# Editing a helical minibinder against a bacterial ABM domain protein

The target was a bacterial protein containing an ABM domain. Its binding site spanned helices, strands and loops, with hydrophobic side chains lying among charged ones and exposed backbone groups.

Target sequence: MIYVIATIELEPGSREQFLAAFHALVPLVHAEQGCLEYGPAIDVATGLGPQLPLRSNVVTVMEKWESIEALKTHLIAPHMDEYRTKVSDIVLGMQLQVVEPA

Starting binder, 81 residues: QSRVARLVRQGGLERFSRAALRRLYRLAYREAQRLVRNGEPADDLFAALFALQEALQRRRRRRRRRRRRRRRRGHHHRRQQ

Structure prediction before any mutation:
Amino acid sequence: MIYVIATIELEPGSREQFLAAFHALVPLVHAEQGCLEYGPAIDVATGLGPQLPLRSNVVTVMEKWESIEALKTHLIAPHMDEYRTKVSDIVLGMQLQVVEPA
Amino acid sequence: QSRVARLVRQGGLERFSRAALRRLYRLAYREAQRLVRNGEPADDLFAALFALQEALQRRRRRRRRRRRRRRRRGHHHRRQQ
Repeated sequence: MIYVIATIELEPGSREQFLAAFHALVPLVHAEQGCLEYGPAIDVATGLGPQLPLRSNVVTVMEKWESIEALKTHLIAPHMDEYRTKVSDIVLGMQLQVVEPA
Repeated sequence: QSRVARLVRQGGLERFSRAALRRLYRLAYREAQRLVRNGEPADDLFAALFALQEALQRRRRRRRRRRRRRRRRGHHHRRQQ
């Protein structure tokens, strides 16, 4: 079991448009073999001192996969290619963190 | 090792046109799907896909920055009023 945190940077003002496309994607990813959790998140203000500044043009994707192989299969699934095409004009960048329970 | 993965590993992706980068991406994508479907290792193709995607994103960011600079220079915006 692995955790995946994707940080998606977006064109300013496009976050709601992105989330609409992403919500349509989520059920397709949930149907993939080895998907345990998959969903978007946004920064929320808490007032806690250690919290980093809020990022208004970022969506964080919270993921859990059974294996690295399941994650790799996910990345090349046809619905992922379709999603990337749909959002290509508003996504500025994406970074992944892949971690396991210690 | 696939030809696309080797080409991408060599670096210098900035010399390629946007159309060429998209073509390389599609080739790497199809090859990766085929290998994964057959249960074969595709790690070098995944590396190539991420490198090509990053190169395409860099070109889009550079085009946007150039358009913003042209608009600022052409319209002469006053920042201190």

All structures and binding changes described here were computational predictions, and none was checked by experiment.

The starting binder met the target with helices 2 and 3. Binder Y29, Q33, V36 and F46 gathered around target I76, while binder F50 lay against target L75 and L96. Farther along, helix 3 reached target S88, V91 and L92, and salt bridges formed with target E11, K72 and D81. Each candidate was made from, and compared with, the best design so far, called the baseline.

## R68I

R68I, in binder helix 3, scored about level with the baseline and was not kept. Arginine had formed a salt bridge with target E11, whereas isoleucine found no lasting partner, and binder F50 also lost contact with target L96. The bridge apparently contributed little.

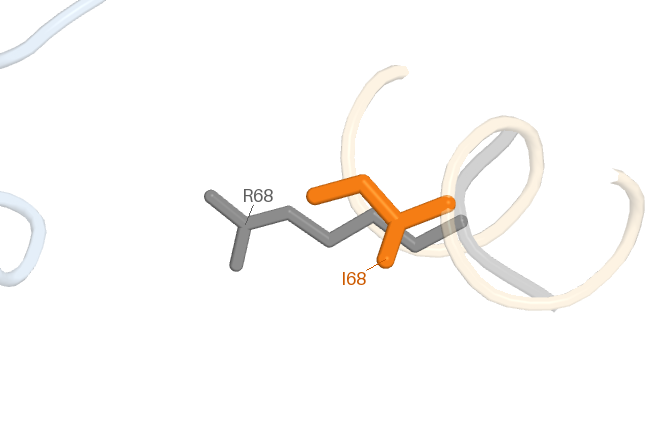
R68I, with the old binder overlaid on the new pose: the old side chain is gray and the new one orange, while target residues, blue in other close-ups, are too distant to appear. Dashes in these pictures mark polar contacts in a single prediction; a bond that most other predictions lack is treated as absent in the text.

## Y29E

Y29E, in helix 2, was predicted to weaken binding and was dropped. Tyrosine had hydrogen-bonded to the backbone of target I76 and A77 and rested against I76 and D81. The candidate could not be placed reliably, but a short, negative side chain would plausibly suit neither the hydrophobic I76 nor the acidic D81.

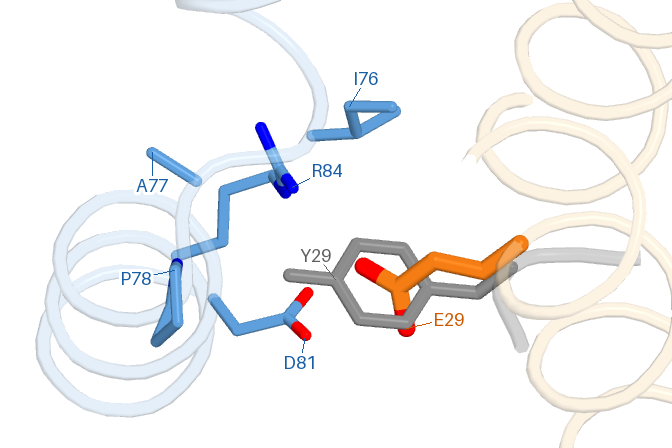
Y29E with target I76, A77, P78, D81 and R84.

## Y29L

Y29L left predicted binding about unchanged, so the baseline stayed. Leucine still lay against target I76 and D81, although the backbone hydrogen bonds disappeared, as did the contact between binder F50 and target L96. This suggested that covering the surface mattered more than hydrogen bonding to it.

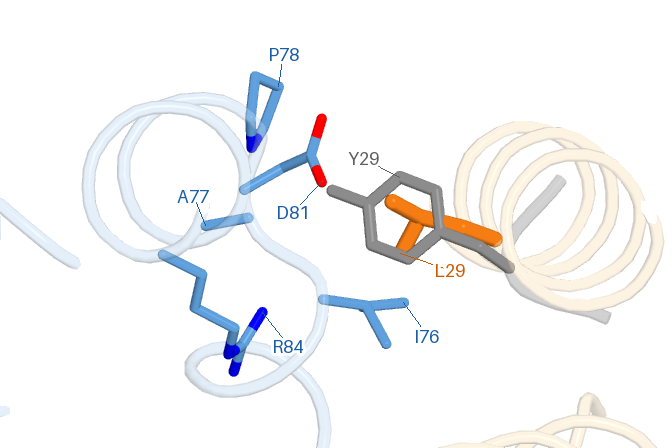
Y29L beside target I76, A77, P78, D81 and R84.

## Y29F

Y29F also scored on a par with the baseline, and tyrosine was retained. Phenylalanine, which is tyrosine without the hydroxyl, lost the hydrogen bonds but kept the packing against target I76 and D81. Binder F50 gained contact with target M94. Together, the variants at position 29 pointed to a need for hydrophobic bulk, with the hydroxyl optional.

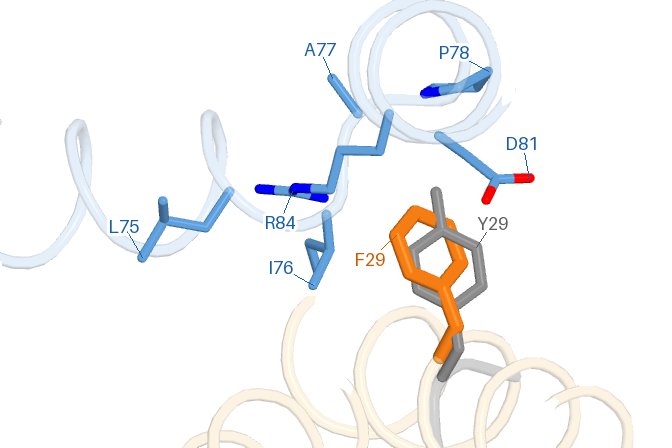
Y29F among target L75, I76, A77, P78, D81 and R84.

## R68A

R68A made no appreciable difference to predicted binding and was set aside. Like isoleucine, alanine gave up the salt bridge to target E11 and offered no stable replacement, reinforcing the inference that this position carried little of the interface.

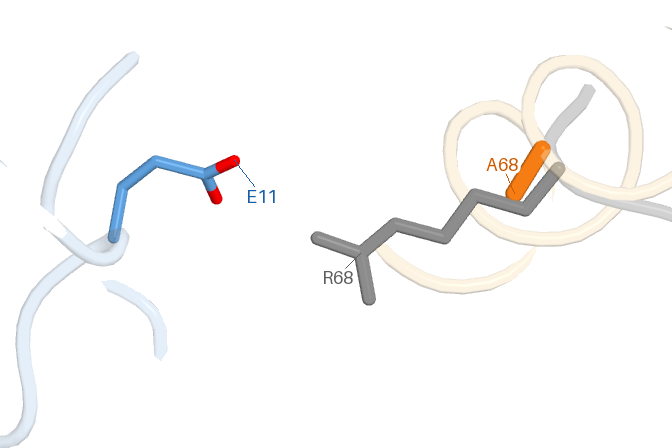
R68A with target E11.

## F46Q and R60Q

The candidate combining F46Q and R60Q, both in helix 3, scored below the baseline and was discarded. Binder F46 had leaned on target K72 and I76, while binder R60 had touched target S88 and hydrogen-bonded to the backbone of S88 and V91. No dependable arrangement emerged afterward. Replacing a hydrophobic ring with a polar amide was a plausible cause, but the edits could not be separated.

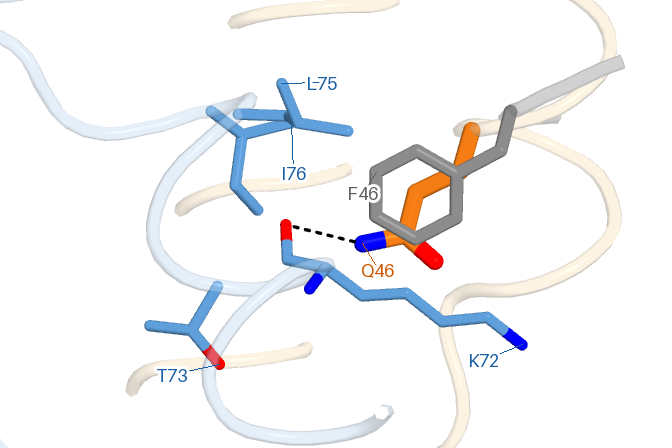
F46Q with target K72, T73, L75 and I76.

## R64W

R64W, in helix 3, was predicted to strengthen binding and entered the baseline. Arginine had packed against target E11 and L92 and formed a salt bridge with E11. Tryptophan preserved that packing and extended it to target P12, while binder R67 took up a bridge to E11. The broad indole ring probably covered this loop better, with a neighbor supplying the charge.

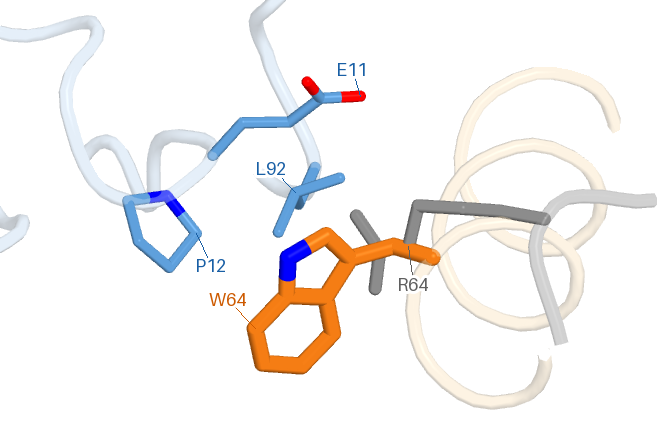
R64W with target E11, P12 and L92.

## R61H

R61H, in helix 3, scored below the new baseline and was not kept. Arginine had lain against target L92 and hydrogen-bonded to its backbone, whereas histidine only grazed that residue. The shorter side chain probably lacked the reach to engage the strand.

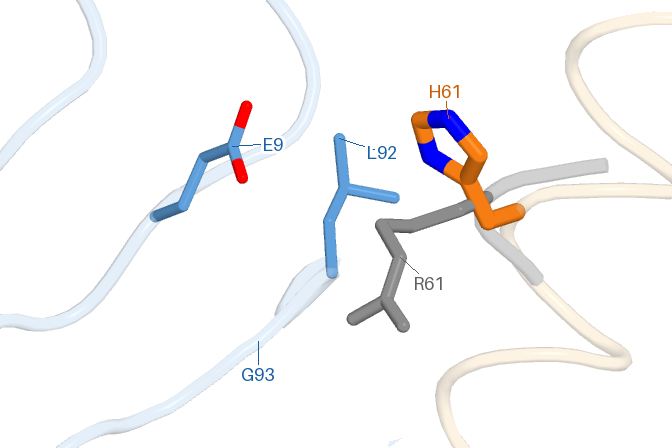
R61H near target E9, L92 and G93.

## R26M

Predicted binding weakened with R26M, in helix 2, so arginine stayed. Its salt bridge to target D81 gave way to a marginal contact. Methionine is long and flexible but neutral, which suggested that the missing charge mattered.

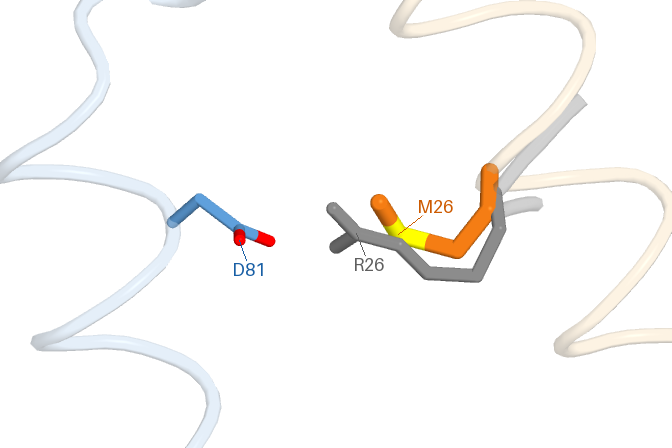
R26M with target D81.

## F50V

F50V, in helix 3, scored far below the baseline and was rejected. Phenylalanine had covered the hydrophobic patch of target L75, M94 and L96. With valine, the binder's placement became uncertain. A small, branched side chain was probably unable to span that patch, and valine is also less favorable in helices.

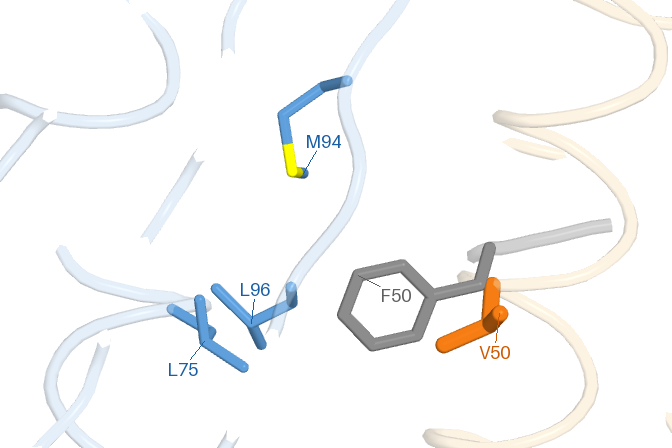
F50V with target L75, M94 and L96.

## R61L

R61L was predicted to weaken binding and was dropped. Leucine kept the packing against target L92 but could not hydrogen-bond to its backbone, and binder R67 lost its bridge to target E11. Alongside R61H, this suggested that the position favored a long side chain with a charged, hydrogen-bonding tip.

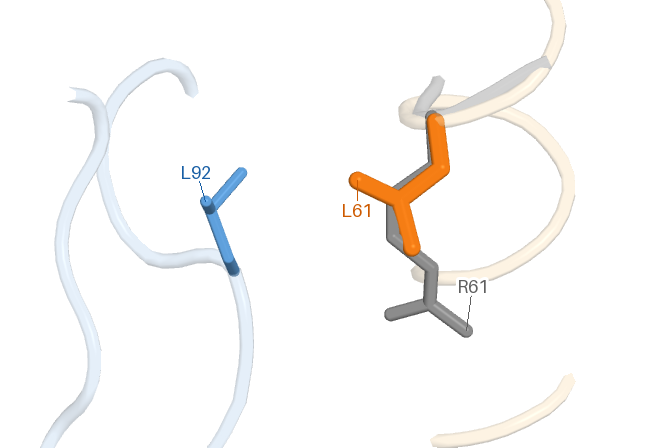
R61L with target L92, the old binder overlaid on the new pose.

## Y25F and Q53R

Y25F in helix 2 and Q53R in helix 3 were together predicted to weaken binding greatly, and neither was kept. Binder Y25 had only brushed target R84, and binder Q53 had brushed target R84 and M94. The new complex could not be modelled with confidence, and those faint contacts did not explain so large a loss. Repulsion between the new arginine and target R84 was possible, but neither edit was tested alone.

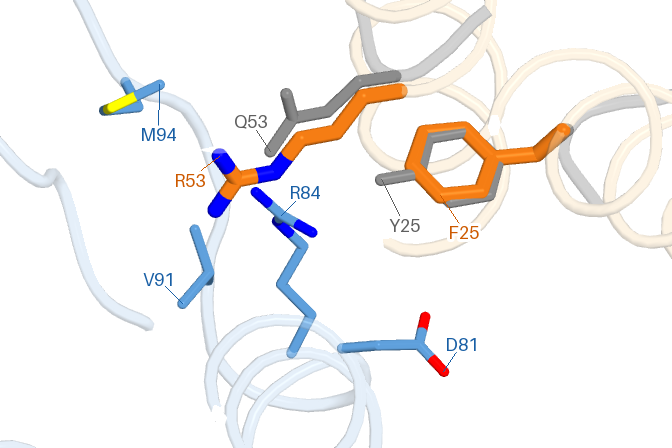
Y25F and Q53R with target D81, R84, V91 and M94.

## R26F

R26F scored below the baseline, which stayed in place. The salt bridge to target D81 vanished, and phenylalanine made no persistent contact. As with methionine, hydrophobic bulk seemed a poor substitute for positive charge opposite an aspartate.

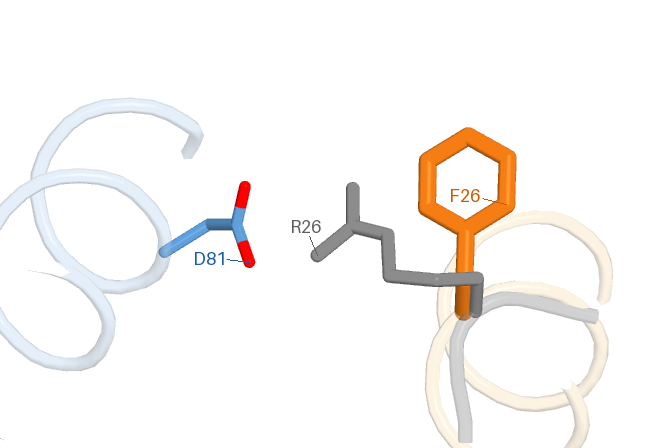
R26F with target D81.

## R60V

R60V scored above the baseline and was carried forward. In that baseline, arginine had hydrogen-bonded to the backbone of target S88 and D89, packed against D89 and L92, and formed a salt bridge with D89. Valine retained only the D89 packing, while binder Y29 gained a hydrogen bond to the backbone of target D81.

These contacts did not readily explain the gain. One possibility was that immobilizing arginine and stripping away its water had cost more than its interactions repaid.

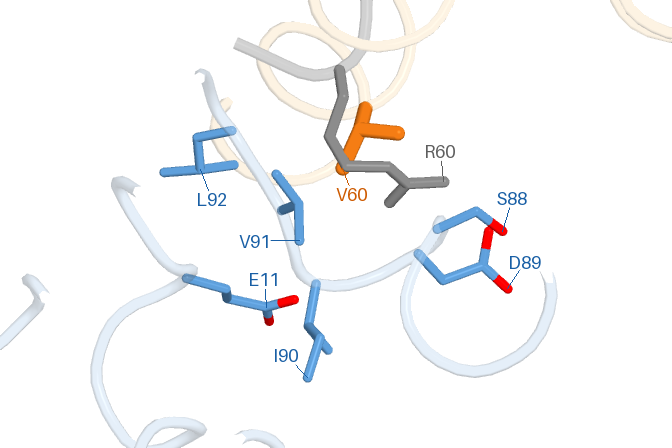
R60V with target E11, S88, D89, I90, V91 and L92.

## R22Y

R22Y, in helix 2, was predicted to weaken binding and was not adopted. A salt bridge to target D89 was exchanged for a hydrogen bond to target T85. A neutral ring may have suited this acidic neighborhood less well than a flexible, positive side chain.

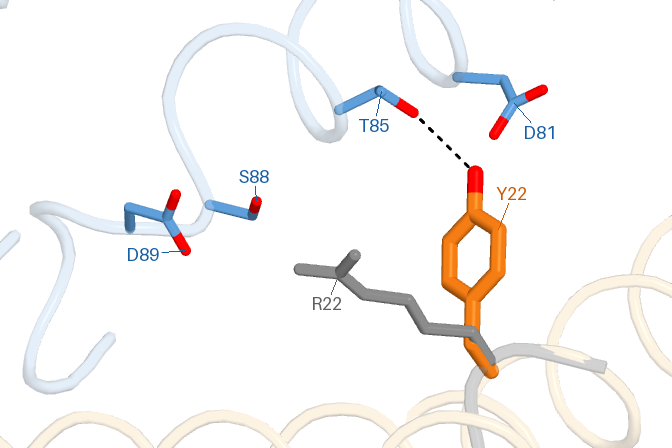
R22Y near target D81, T85, S88 and D89.

## V36L and L56H

Pairing V36L in helix 2 with L56H in helix 3 left predicted binding about the same, and the baseline was unchanged. Leucine at 36 rested on target I76 as valine had. Position 56, previously without a stable partner, now touched target S88 and hydrogen-bonded to its backbone, and binder Y29 gained packing against target A77. Added contacts thus brought no evident net benefit.

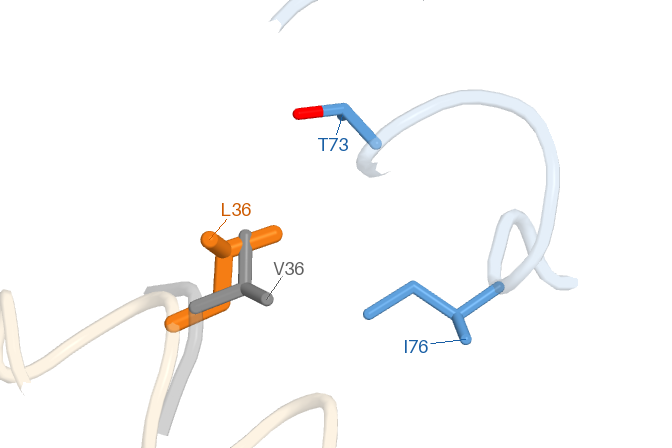
V36L with target T73 and I76.

## R26K

R26K scored about even with the baseline, so arginine remained. Lysine preserved the salt bridge to target D81. Since methionine and phenylalanine had both fared worse, positive charge appeared to be the feature that counted.

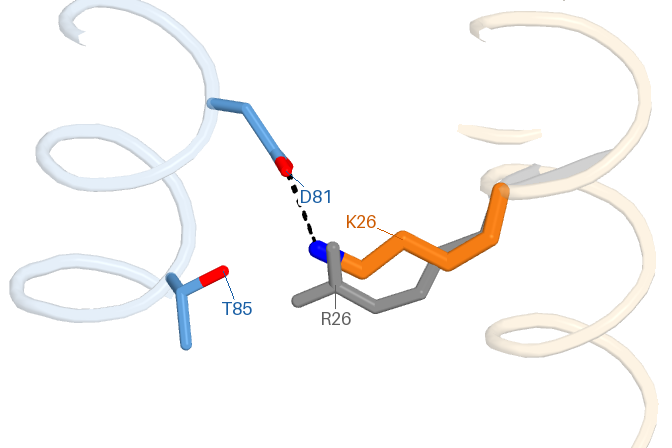
R26K with target D81 and T85.

## R22K and L56H

R22K with L56H was predicted to strengthen binding, and both edits were kept. Lysine lost the bridge to target D89 and held no steady contact, while histidine again lay against target S88 and hydrogen-bonded to its backbone. Elsewhere, binder R61 gained a bridge to target E9, and binder Y29 lost its hydrogen bond to the backbone of target D81.

Neither edit was tried alone, and L56H had brought no gain alongside V36L, so the credit belonged to the pair. A direct salt bridge from position 22 appeared dispensable in this setting.

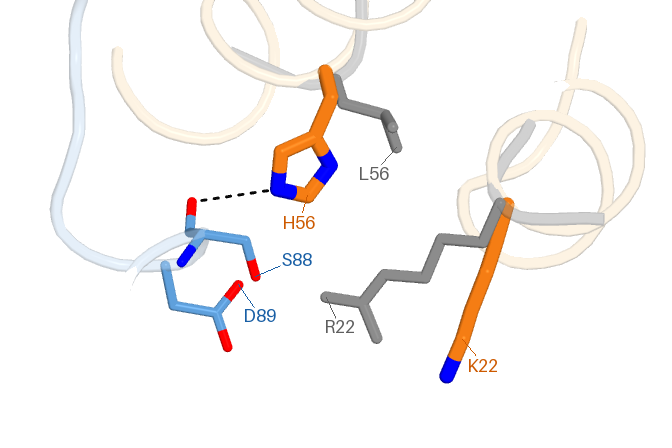
R22K and L56H with target S88 and D89.

## The resulting design

The best design carried R22K, L56H, R60V and R64W. It scored far above the start, and its interface was predicted with confidence.

Final sequence: QSRVARLVRQGGLERFSRAALKRLYRLAYREAQRLVRNGEPADDLFAALFALQEAHQRRVRRRWRRRRRRRRRGHHHRRQQ

In this model, binder R18 and R63 formed salt bridges with target D89. Binder R61 bridged to target E9 and still packed against L92, though without its earlier backbone hydrogen bond.

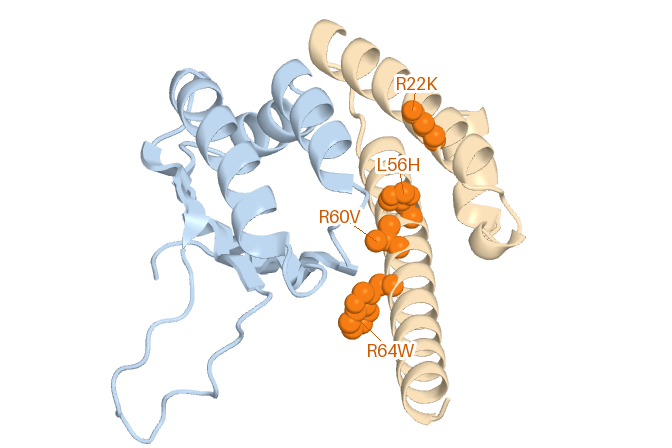
The whole final complex, with the target pale blue, the binder pale orange and the side chains that differ from the start as orange spheres.

## What this target wanted from a binder

The predictions favored large hydrophobic side chains on the binder: F50 over target L75, M94 and L96, W64 against target P12 and L92, and tyrosine, phenylalanine or leucine at 29 against target I76. Binder F46 also covered I76, though its contribution was never isolated.

Around these, they favored arginine or lysine at 26 opposite target D81, arginine at 61, and valine over arginine at 60. Lysine at 22 and histidine at 56 were favored as a pair, while position 68 tolerated losing its charge.

The predictions argued against shrinking binder F50, placing an acid at 29, making 26 hydrophobic, shortening R61 or putting tyrosine at 22. They also disfavored F46Q with R60Q and, strongly, Y25F with Q53R.